# Fitting a helical minibinder to peptidyl-prolyl cis-trans isomerase C

A site that mixes oily and polar groups poses two problems at once: a binder must cover the nonpolar surface, and it must compensate the polar groups it separates from water. Bacterial peptidyl-prolyl cis-trans isomerase C presents such a site, with methionines and phenylalanines lying beside serines, basic residues and exposed backbone.

Target sequence: MKASARHILVKDEELCKKIKQTIEFGADFAALAKKYSLCSSAERGGELGVFRKGMMVKEFDDVVFTLPTKILHGPVKSCFGFHLIEILHRENT

Starting binder, 93 residues: QEFTEREKRRLEALEKVLKILEEAYEKGEIEAGDLFMFDMAVGGAAATASKEHVKWAIDKIKKRLEEAKKSGNKKKAELFERLLKKLEKALKQ

Structure prediction before any mutation:
């Protein structure tokens, strides 16, 4: 089972919530990823490409492979911090 | 943020490994999940300077190495063996 997603990773939960609200009010996800995300995917607007189930941390993987696509999810806590996740595509398998 | 010399060496090792993984991904030698799982670990380590993120990364690379061996992907297995040695050396410093 494969999916593609984009995400924003930050250390602070309150910052994560603020970024989520800002996107929900119409801000560009990619621009906020470039500004705030701790991952190098920030350079690509938070895009992660295509990956298989089980390749990411559990908490991230569970969101990507169980929740609705095209909806902004988060804050999702992992051992790395707090994620905002949008599932761009998910295969049926 | 101010890091100790040990923390700086660990971050440098993680960043070097990340660059190697980015090149391997561009060549099609690894998948997006291999790269971005490690990238999350680098982001967490950069924020906290924790050696626990280095240990976590080592653990995940060992898991991916075993999967590559089982699938017969010798190129990927050799890459992960090399990266594992770099991270283990950095952890001992």
């Amino acid at each position: 089972m494969k999916a593609s997603a984009r995400h924003i990773l930050v250390k602070d939960e309150e910052l994560c919530k603020k970024i989520k609200q800002t996107i929900e009010f119409g801000a560009d996800f990619a621009a906020l990823a470039k500004k705030y995300s701790l991952c190098s995917s920030a350079e690509r607007g938070g895009e992660l490409g295509v990956f298989r189930k089980g390749m990411m941390v559990k908490e991230f993987d569970d969101v990507v492979f169980t929740l609705p696509t095209k909806i902004l999810h988060g804050p999702v806590k992992s051992c790395f911090g707090f994620h905002l996740i949008e599932i761009l595509h998910r295969e049926n398998t | 943020q101010e890091f100790t010399e040990r923390e700086k060496r660990r971050l440098e090792a993680l960043e070097k490994v990340l660059k190697i993984l980015e090149e391997a991904y561009e060549k099609g030698e690894i998948e997006a999940g291999d790269l971005f799982m490690f990238d999350m670990a680098v982001g967490g380590a950069a924020a906290t300077a924790s050696k626990e993120h280095v240990k976590w990364a080592i653990d995940k690379i060992k898991k991916r190495l075993e999967e590559a061996k089982k699938s017969g992907n010798k190129k990927k297995a050799e890459l992960f063996e090399r990266l594992l040695k770099k991270l283990e050396k950095a952890l001992k410093q």

The binder meets the target mainly through helix 2, with further contacts from helix 3, helix 1 and a loop. All structures and outcomes here are computed, and none has been tested experimentally. Each variant edits the current lead, meaning the best binder so far, and its edits are carried forward only if it becomes the new lead.

## The start of helix 2 and the target's methionine loop

The first edit, Met37→Pro, replaces a helix 2 residue that only grazes target Met55 and Met56. The variant is predicted to bind better and becomes the current lead. Pro37 rests against target Met56, and its compact ring may suit this spot better than a flexible chain. Elsewhere, binder Asp39 gains a hydrogen bond to target Ser41, while binder Glu31 loses its salt bridge to target Arg52.

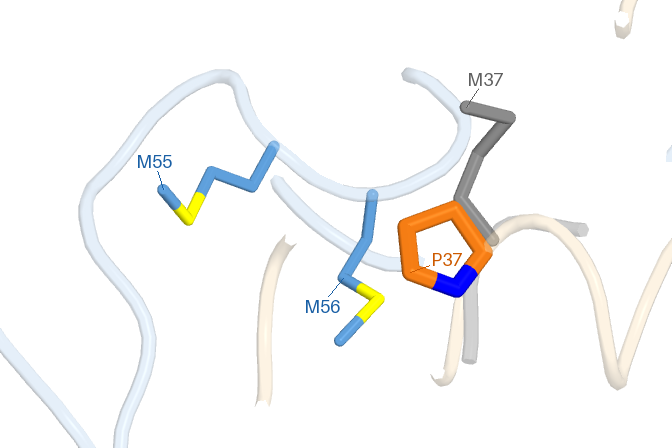
Met37→Pro beside target Met55 and Met56, with the old side chain gray, the new one orange and target residues blue. These views use one predicted model apiece and draw its polar contacts as dashes; the text counts only contacts that most of the models share.

Glu31→Leu changes that loop glutamate, now only in marginal contact with target Arg52. Predicted binding is weaker. The complex cannot be modelled reliably, so contacts offer no explanation, although leucine may be poorly suited to a polar edge.

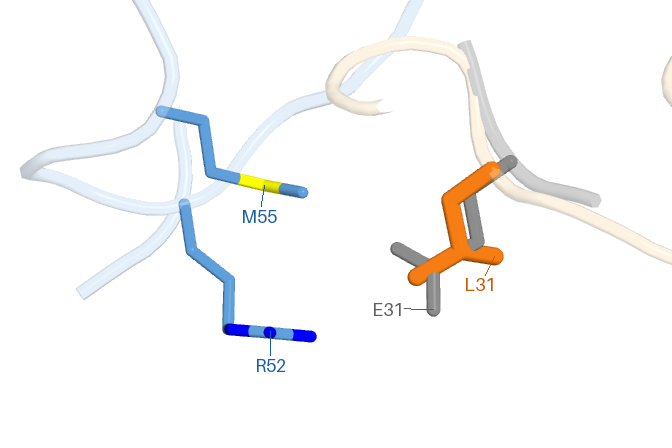
Glu31→Leu near target Arg52 and Met55.

Gly33→Glu adds a side chain where helix 2 scarcely reaches target Val50, Phe51 and Met55. This variant is predicted to bind far more tightly and takes the lead. Glu33 lies against target Phe51, Arg52 and Met55, forming a salt bridge with the arginine and a hydrogen bond to its backbone. Binder Pro37 also gains contact with target Met55. Glutamate probably fills vacant space while delivering a complementary charge.

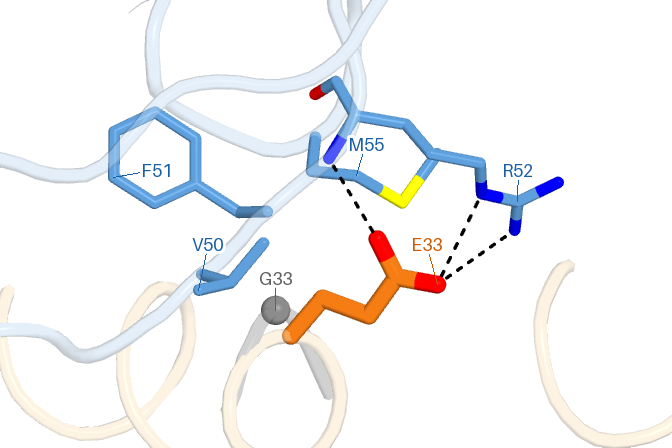
Gly33→Glu with target Val50, Phe51, Arg52 and Met55.

## Helices 2 and 3 across the site

Met40→Ser shortens a helix 2 side chain that touches target His7, Met56, Phe60 and Phe80. The variant is predicted to bind far worse, and no dependable binding arrangement emerges. A small, polar serine presumably cannot fill the space among these rings.

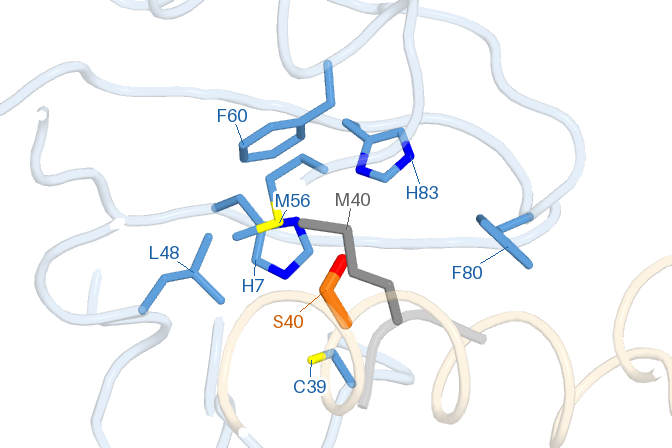
Met40→Ser amid target residues including His7, Met56, Phe60 and Phe80.

Ala32→Ile enlarges a helix 2 residue that sits against target Gly49. Predicted binding is much weaker, with the binder's placement uncertain. Contact with glycine means a close approach to the target's backbone, which may leave no room for a branched side chain.

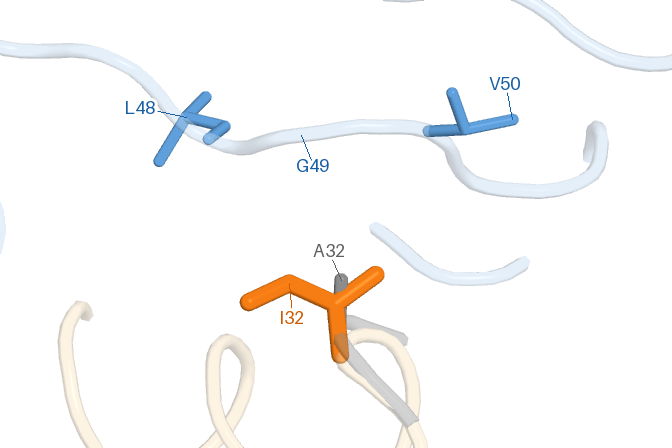
Ala32→Ile beside target Leu48, Gly49 and Val50.

On helix 3, His53→Tyr exchanges a ring that leans on target Phe80. The variant is predicted to bind worse. Tyr53 keeps that contact, touches target Cys79 and hydrogen-bonds to its backbone. These gains do not explain the outcome, though the larger ring may be awkward to accommodate.

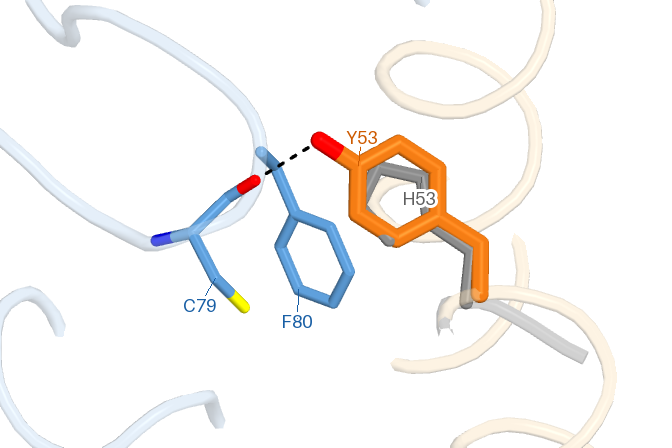
His53→Tyr beside target Cys79 and Phe80.

Ala41→Leu alters a helix 2 residue that also touches target Phe80. Binding is predicted to weaken. Leucine still meets the ring, and the backbone of binder Gly44 gains a hydrogen bond to target Lys11, but binder Pro37 and Ala47 lose contact with target Met55 and Lys11, respectively. The added bulk may shift the helix.

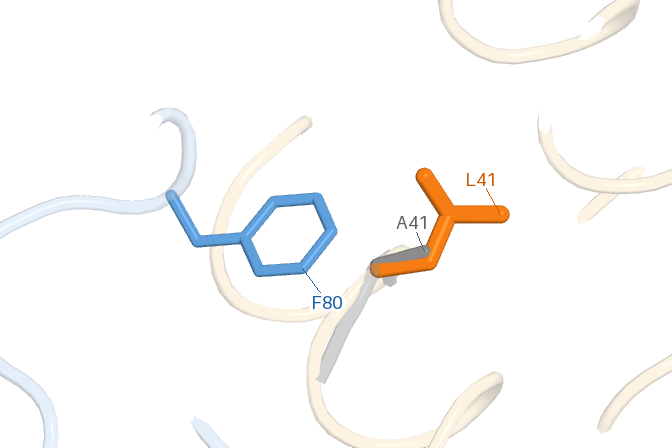
Ala41→Leu next to target Phe80.

Asp39→Tyr + Ala47→Trp puts two aromatic residues on helix 2. Asp39 touches target Cys39 and hydrogen-bonds to the backbones and side chains of target Ser40 and Ser41, while Ala47 meets target Lys11. The pair is predicted to bind far worse and yields no trustworthy complex. Lost hydrogen bonds and crowding are both plausible, but this variant cannot separate the two edits.

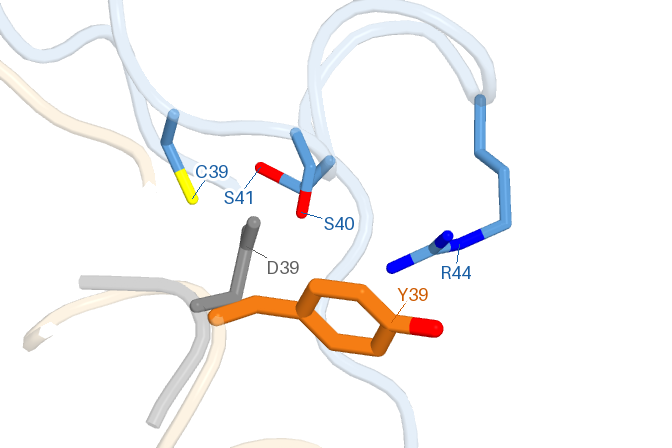
Asp39→Tyr with target Cys39, Ser40, Ser41 and Arg44.

His53→Ala removes the histidine ring that touches target Phe80. The variant is predicted to bind better and becomes the current lead. Alanine still reaches that phenylalanine, while binder Ala47 gains contact with target Leu38 and binder Glu52 with target Cys79. Hydrogen bonds from binder Asp39 to the target's Ser41 side chain and from binder Lys60 to the target's Gly54 backbone disappear. Taken with the tyrosine result, this suggests that a small residue lets helix 3 settle more comfortably.

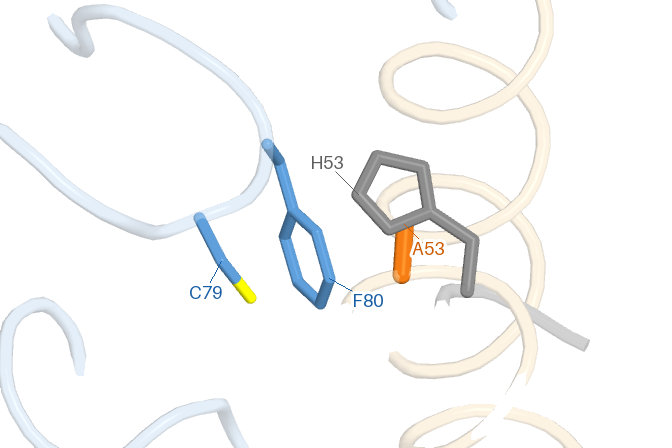
His53→Ala beside target Cys79 and Phe80.

## The outer surface and the arginine at the rim

Lys63→Ser + Lys92→Ala replaces lysines on helices 3 and 4, neither in steady contact with the target. Predicted binding is tighter, and both edits enter the current lead. The new residues make no lasting contact either, so the cause is unclear. Less positive charge may help near a site bearing basic residues, but neither edit can be credited alone.

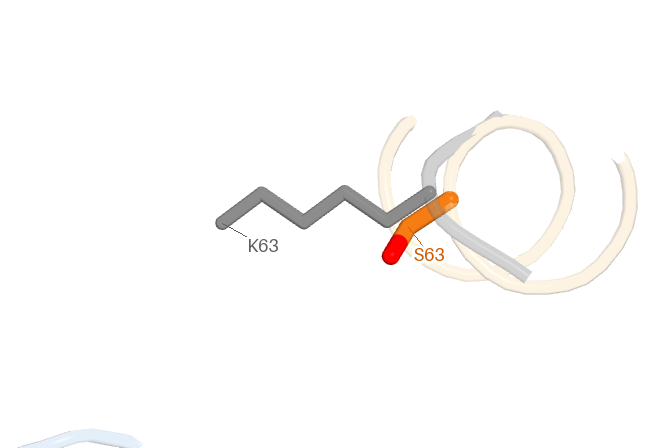
Lys63→Ser, with no target residue near enough to draw.

Glu33→Met removes the carboxylate that engages the side chain and backbone of target Arg52. The variant is predicted to bind far more weakly. Methionine still lies against target Phe51, Arg52 and Met55, but the salt bridge and hydrogen bond are gone, suggesting that filling the space is not enough. Binder Met40 also loses target Leu48, and binder Ser50 loses a hydrogen bond to the target's Cys79 backbone.

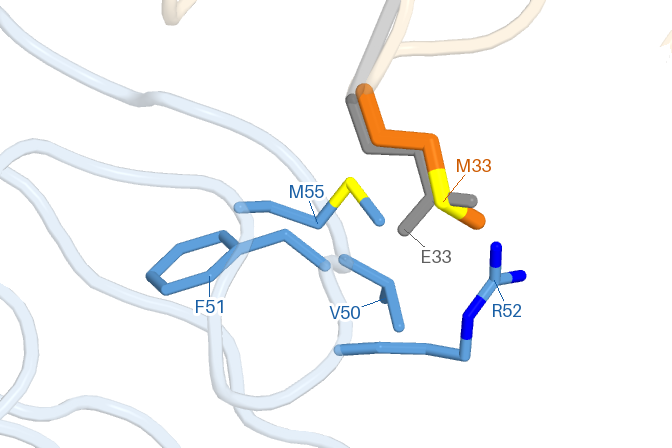
Glu33→Met with target Val50, Phe51, Arg52 and Met55.

Glu67→Asp shortens a helix 3 residue that also forms a salt bridge with target Arg52. Predicted binding is essentially unchanged, and the lead keeps glutamate. Aspartate preserves the bridge, so this position appears to tolerate either length.

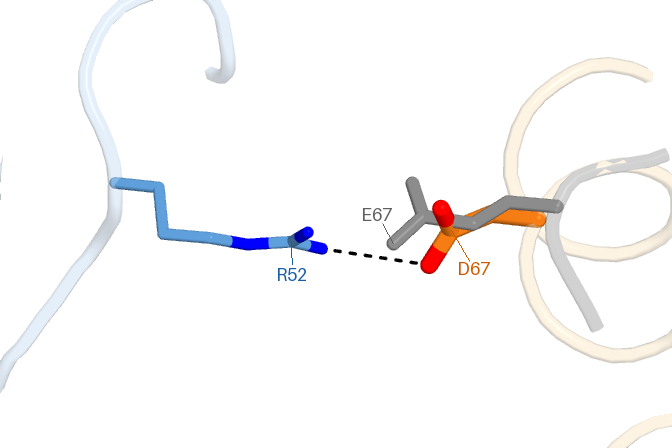
Glu67→Asp near target Arg52.

## The aromatic pocket and its neighboring loop

Met40→Val substitutes a short, branched side chain for one that now touches target His7, Cys39, Leu48, Phe60, Phe80 and His83. Predicted binding is far worse. Of these, valine retains only His7 and Phe80, and binder Asp39 loses contact with target Cys39. Together with the serine variant, this implies that the pocket needs reach as well as hydrophobicity.

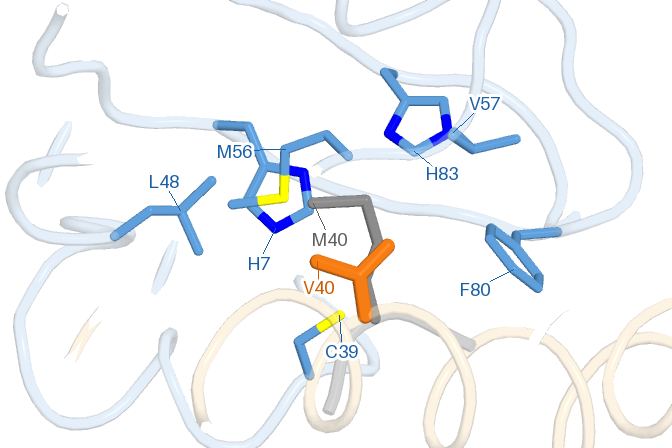
Met40→Val amid target residues including His7, Leu48, Phe80 and His83.

Gly44→Ser adds a small side chain where helix 2 skims target Leu9 and Phe80. The variant is predicted to bind more weakly. Serine touches target Phe80 and hydrogen-bonds to its backbone, but binder Met40 loses target His83, and binder Ser50 loses its bond to target Cys79. A local gain seems to cost a better overall fit.

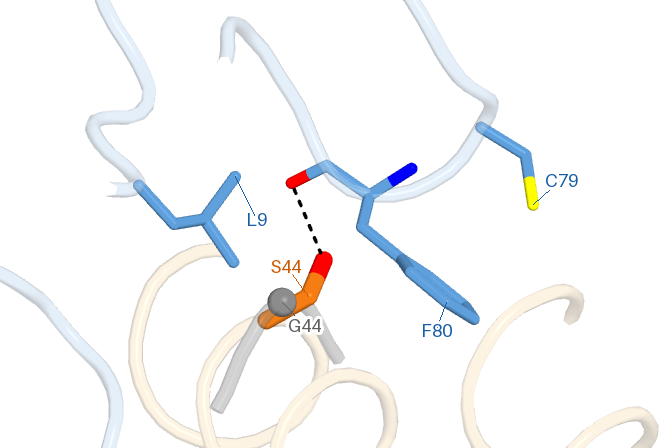
Gly44→Ser with target Leu9, Cys79 and Phe80.

Glu52→Gln neutralizes a helix 3 residue lying against target Cys79. Despite the similar shape, predicted binding is much weaker. Glutamine hardly reaches the cysteine, and binder Ala32 and Met40 lose target Gly49 and His83, respectively. Charge may matter, but Glu52 has no salt bridge to the target, and the contacts leave the size of the effect unexplained.

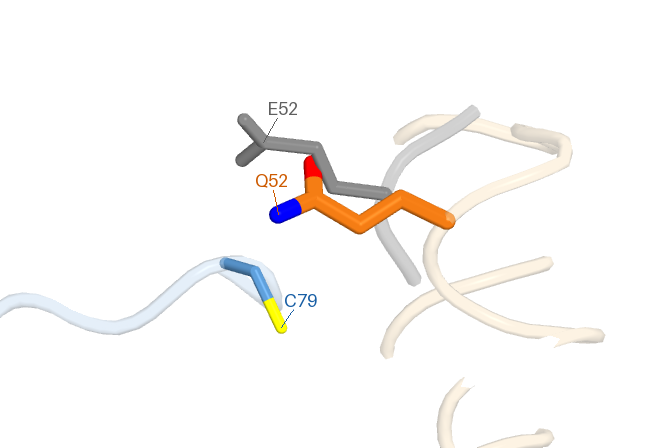
Glu52→Gln next to target Cys79.

## The serine pair and the edges of the site

Asp39→Met replaces the carboxylate that hydrogen-bonds to the target's Ser40 side chain and its Ser40 and Ser41 backbone. The variant is predicted to bind far worse. Methionine touches both serines and target Arg44 but makes none of those bonds. Binder Phe36, Met40 and Ser50 also lose contacts, although binder Lys60 regains its bond to target Gly54. Aspartate probably satisfies exposed amide groups at the start of a target helix, as neither methionine nor tyrosine readily could.

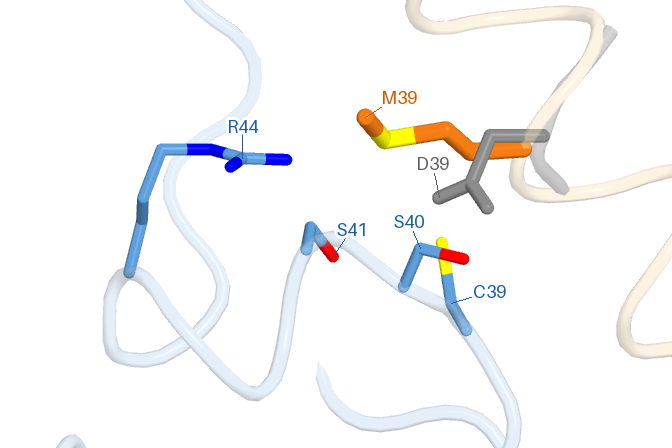
Asp39→Met with target Cys39, Ser40, Ser41 and Arg44.

Gly43→Val adds bulk where helix 2 just brushes target Leu38. Predicted binding is far weaker. Valine makes fuller contact with the leucine, and binder Ala47 and Ala53 gain contacts. However, binder Glu22 loses its hydrogen bond to target Ser40, and binder Ala32 and Glu33 no longer nestle against target Gly49 and Arg52. Valine may act as a wedge that tilts the binder.

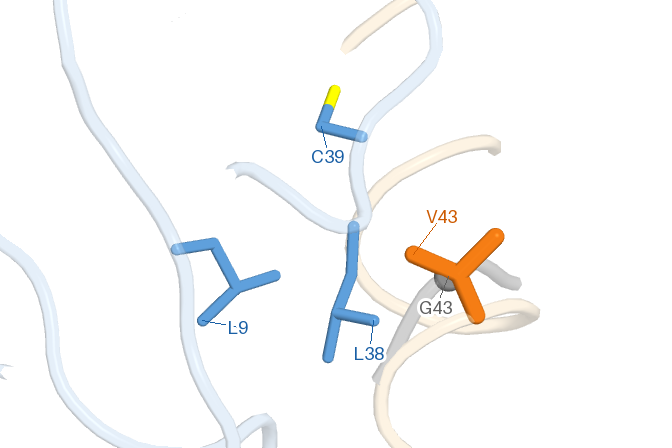
Gly43→Val beside target Leu9, Leu38 and Cys39.

Ser50→Thr + Arg64→Lys combines two conservative edits. Ser50, in a loop, hydrogen-bonds to the target's Cys79 backbone, while Arg64, on helix 3, touches target Met55 near the like charge of target Arg52. The variant is predicted to bind much more weakly. Without a reliable model of the complex, the loss cannot be traced to a contact or to either edit.

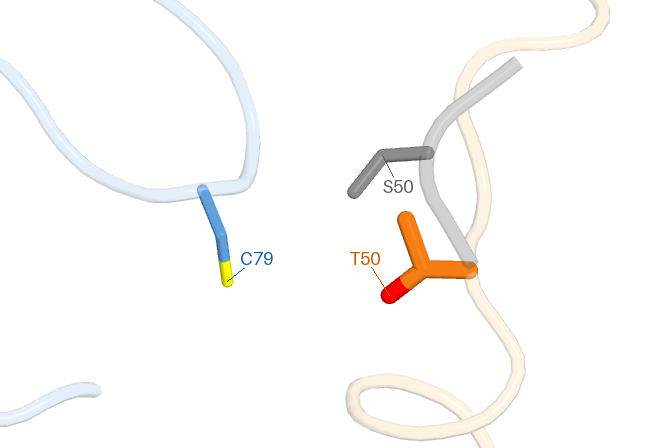
Ser50→Thr near target Cys79, with the variant overlaid on the earlier design's pose.

Glu22→Arg reverses the charge of a helix 1 residue that hydrogen-bonds to target Ser40. Predicted binding is far worse. Arginine also bonds to that serine, but binder Asp39 loses its bond to the target's Ser41 backbone, and binder Met40 loses target Leu48. The long, positive side chain may disturb the neighboring aspartate.

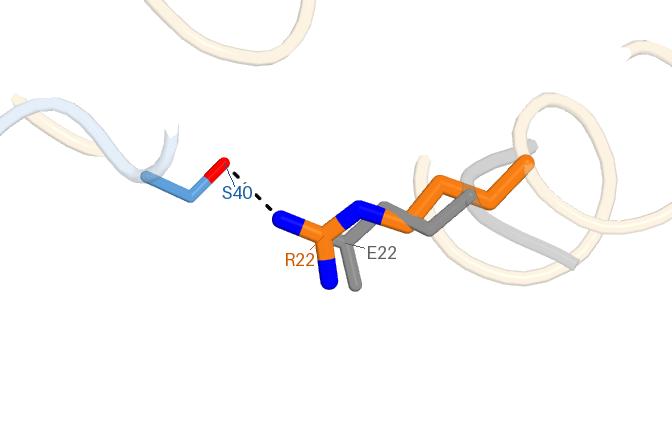
Glu22→Arg next to target Ser40.

## The interface as a whole

The best design carries Gly33→Glu + Met37→Pro + His53→Ala + Lys63→Ser + Lys92→Ala. It is predicted to bind far better than the starting binder, and its interface is modelled with confidence.

Final sequence: QEFTEREKRRLEALEKVLKILEEAYEKGEIEAEDLFPFDMAVGGAAATASKEAVKWAIDKIKSRLEEAKKSGNKKKAELFERLLKKLEKALAQ

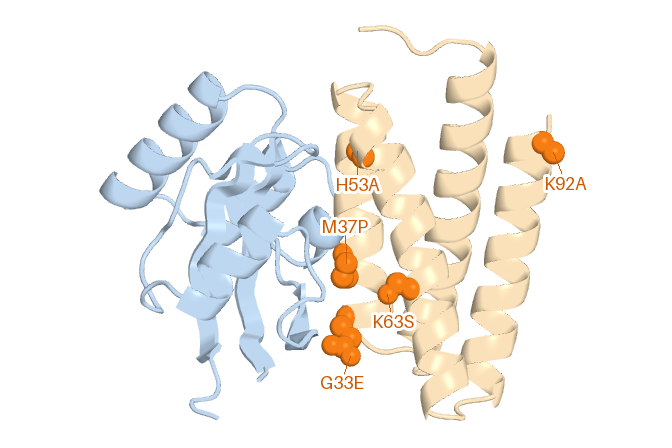
The final complex, with the target pale blue, the binder pale orange and side chains that differ from the start as orange spheres.

The predictions favor a long, nonpolar side chain flanked by well-placed acids. Binder Met40 fills the aromatic pocket, Asp39 bonds to the target's serine pair, and Glu33 engages both the charge and the backbone of target Arg52. Glutamate is also favored at binder positions 22 and 52, while either acid serves at 67. Binder Phe36 and Trp56 add aromatic contacts, though no variant tests them.

Around these anchors, the predictions favor compact binder residues: proline at 37, alanine at 32, 41 and 53, and glycine at 43 and 44. They also favor replacing the lysines at 63 and 92 as a pair, and keeping Glu31 and the combination of Ser50 and Arg64. The changes to avoid are shortening the pocket methionine, removing interface acids and adding bulk where the helices approach the target closely, even when that bulk makes a new contact.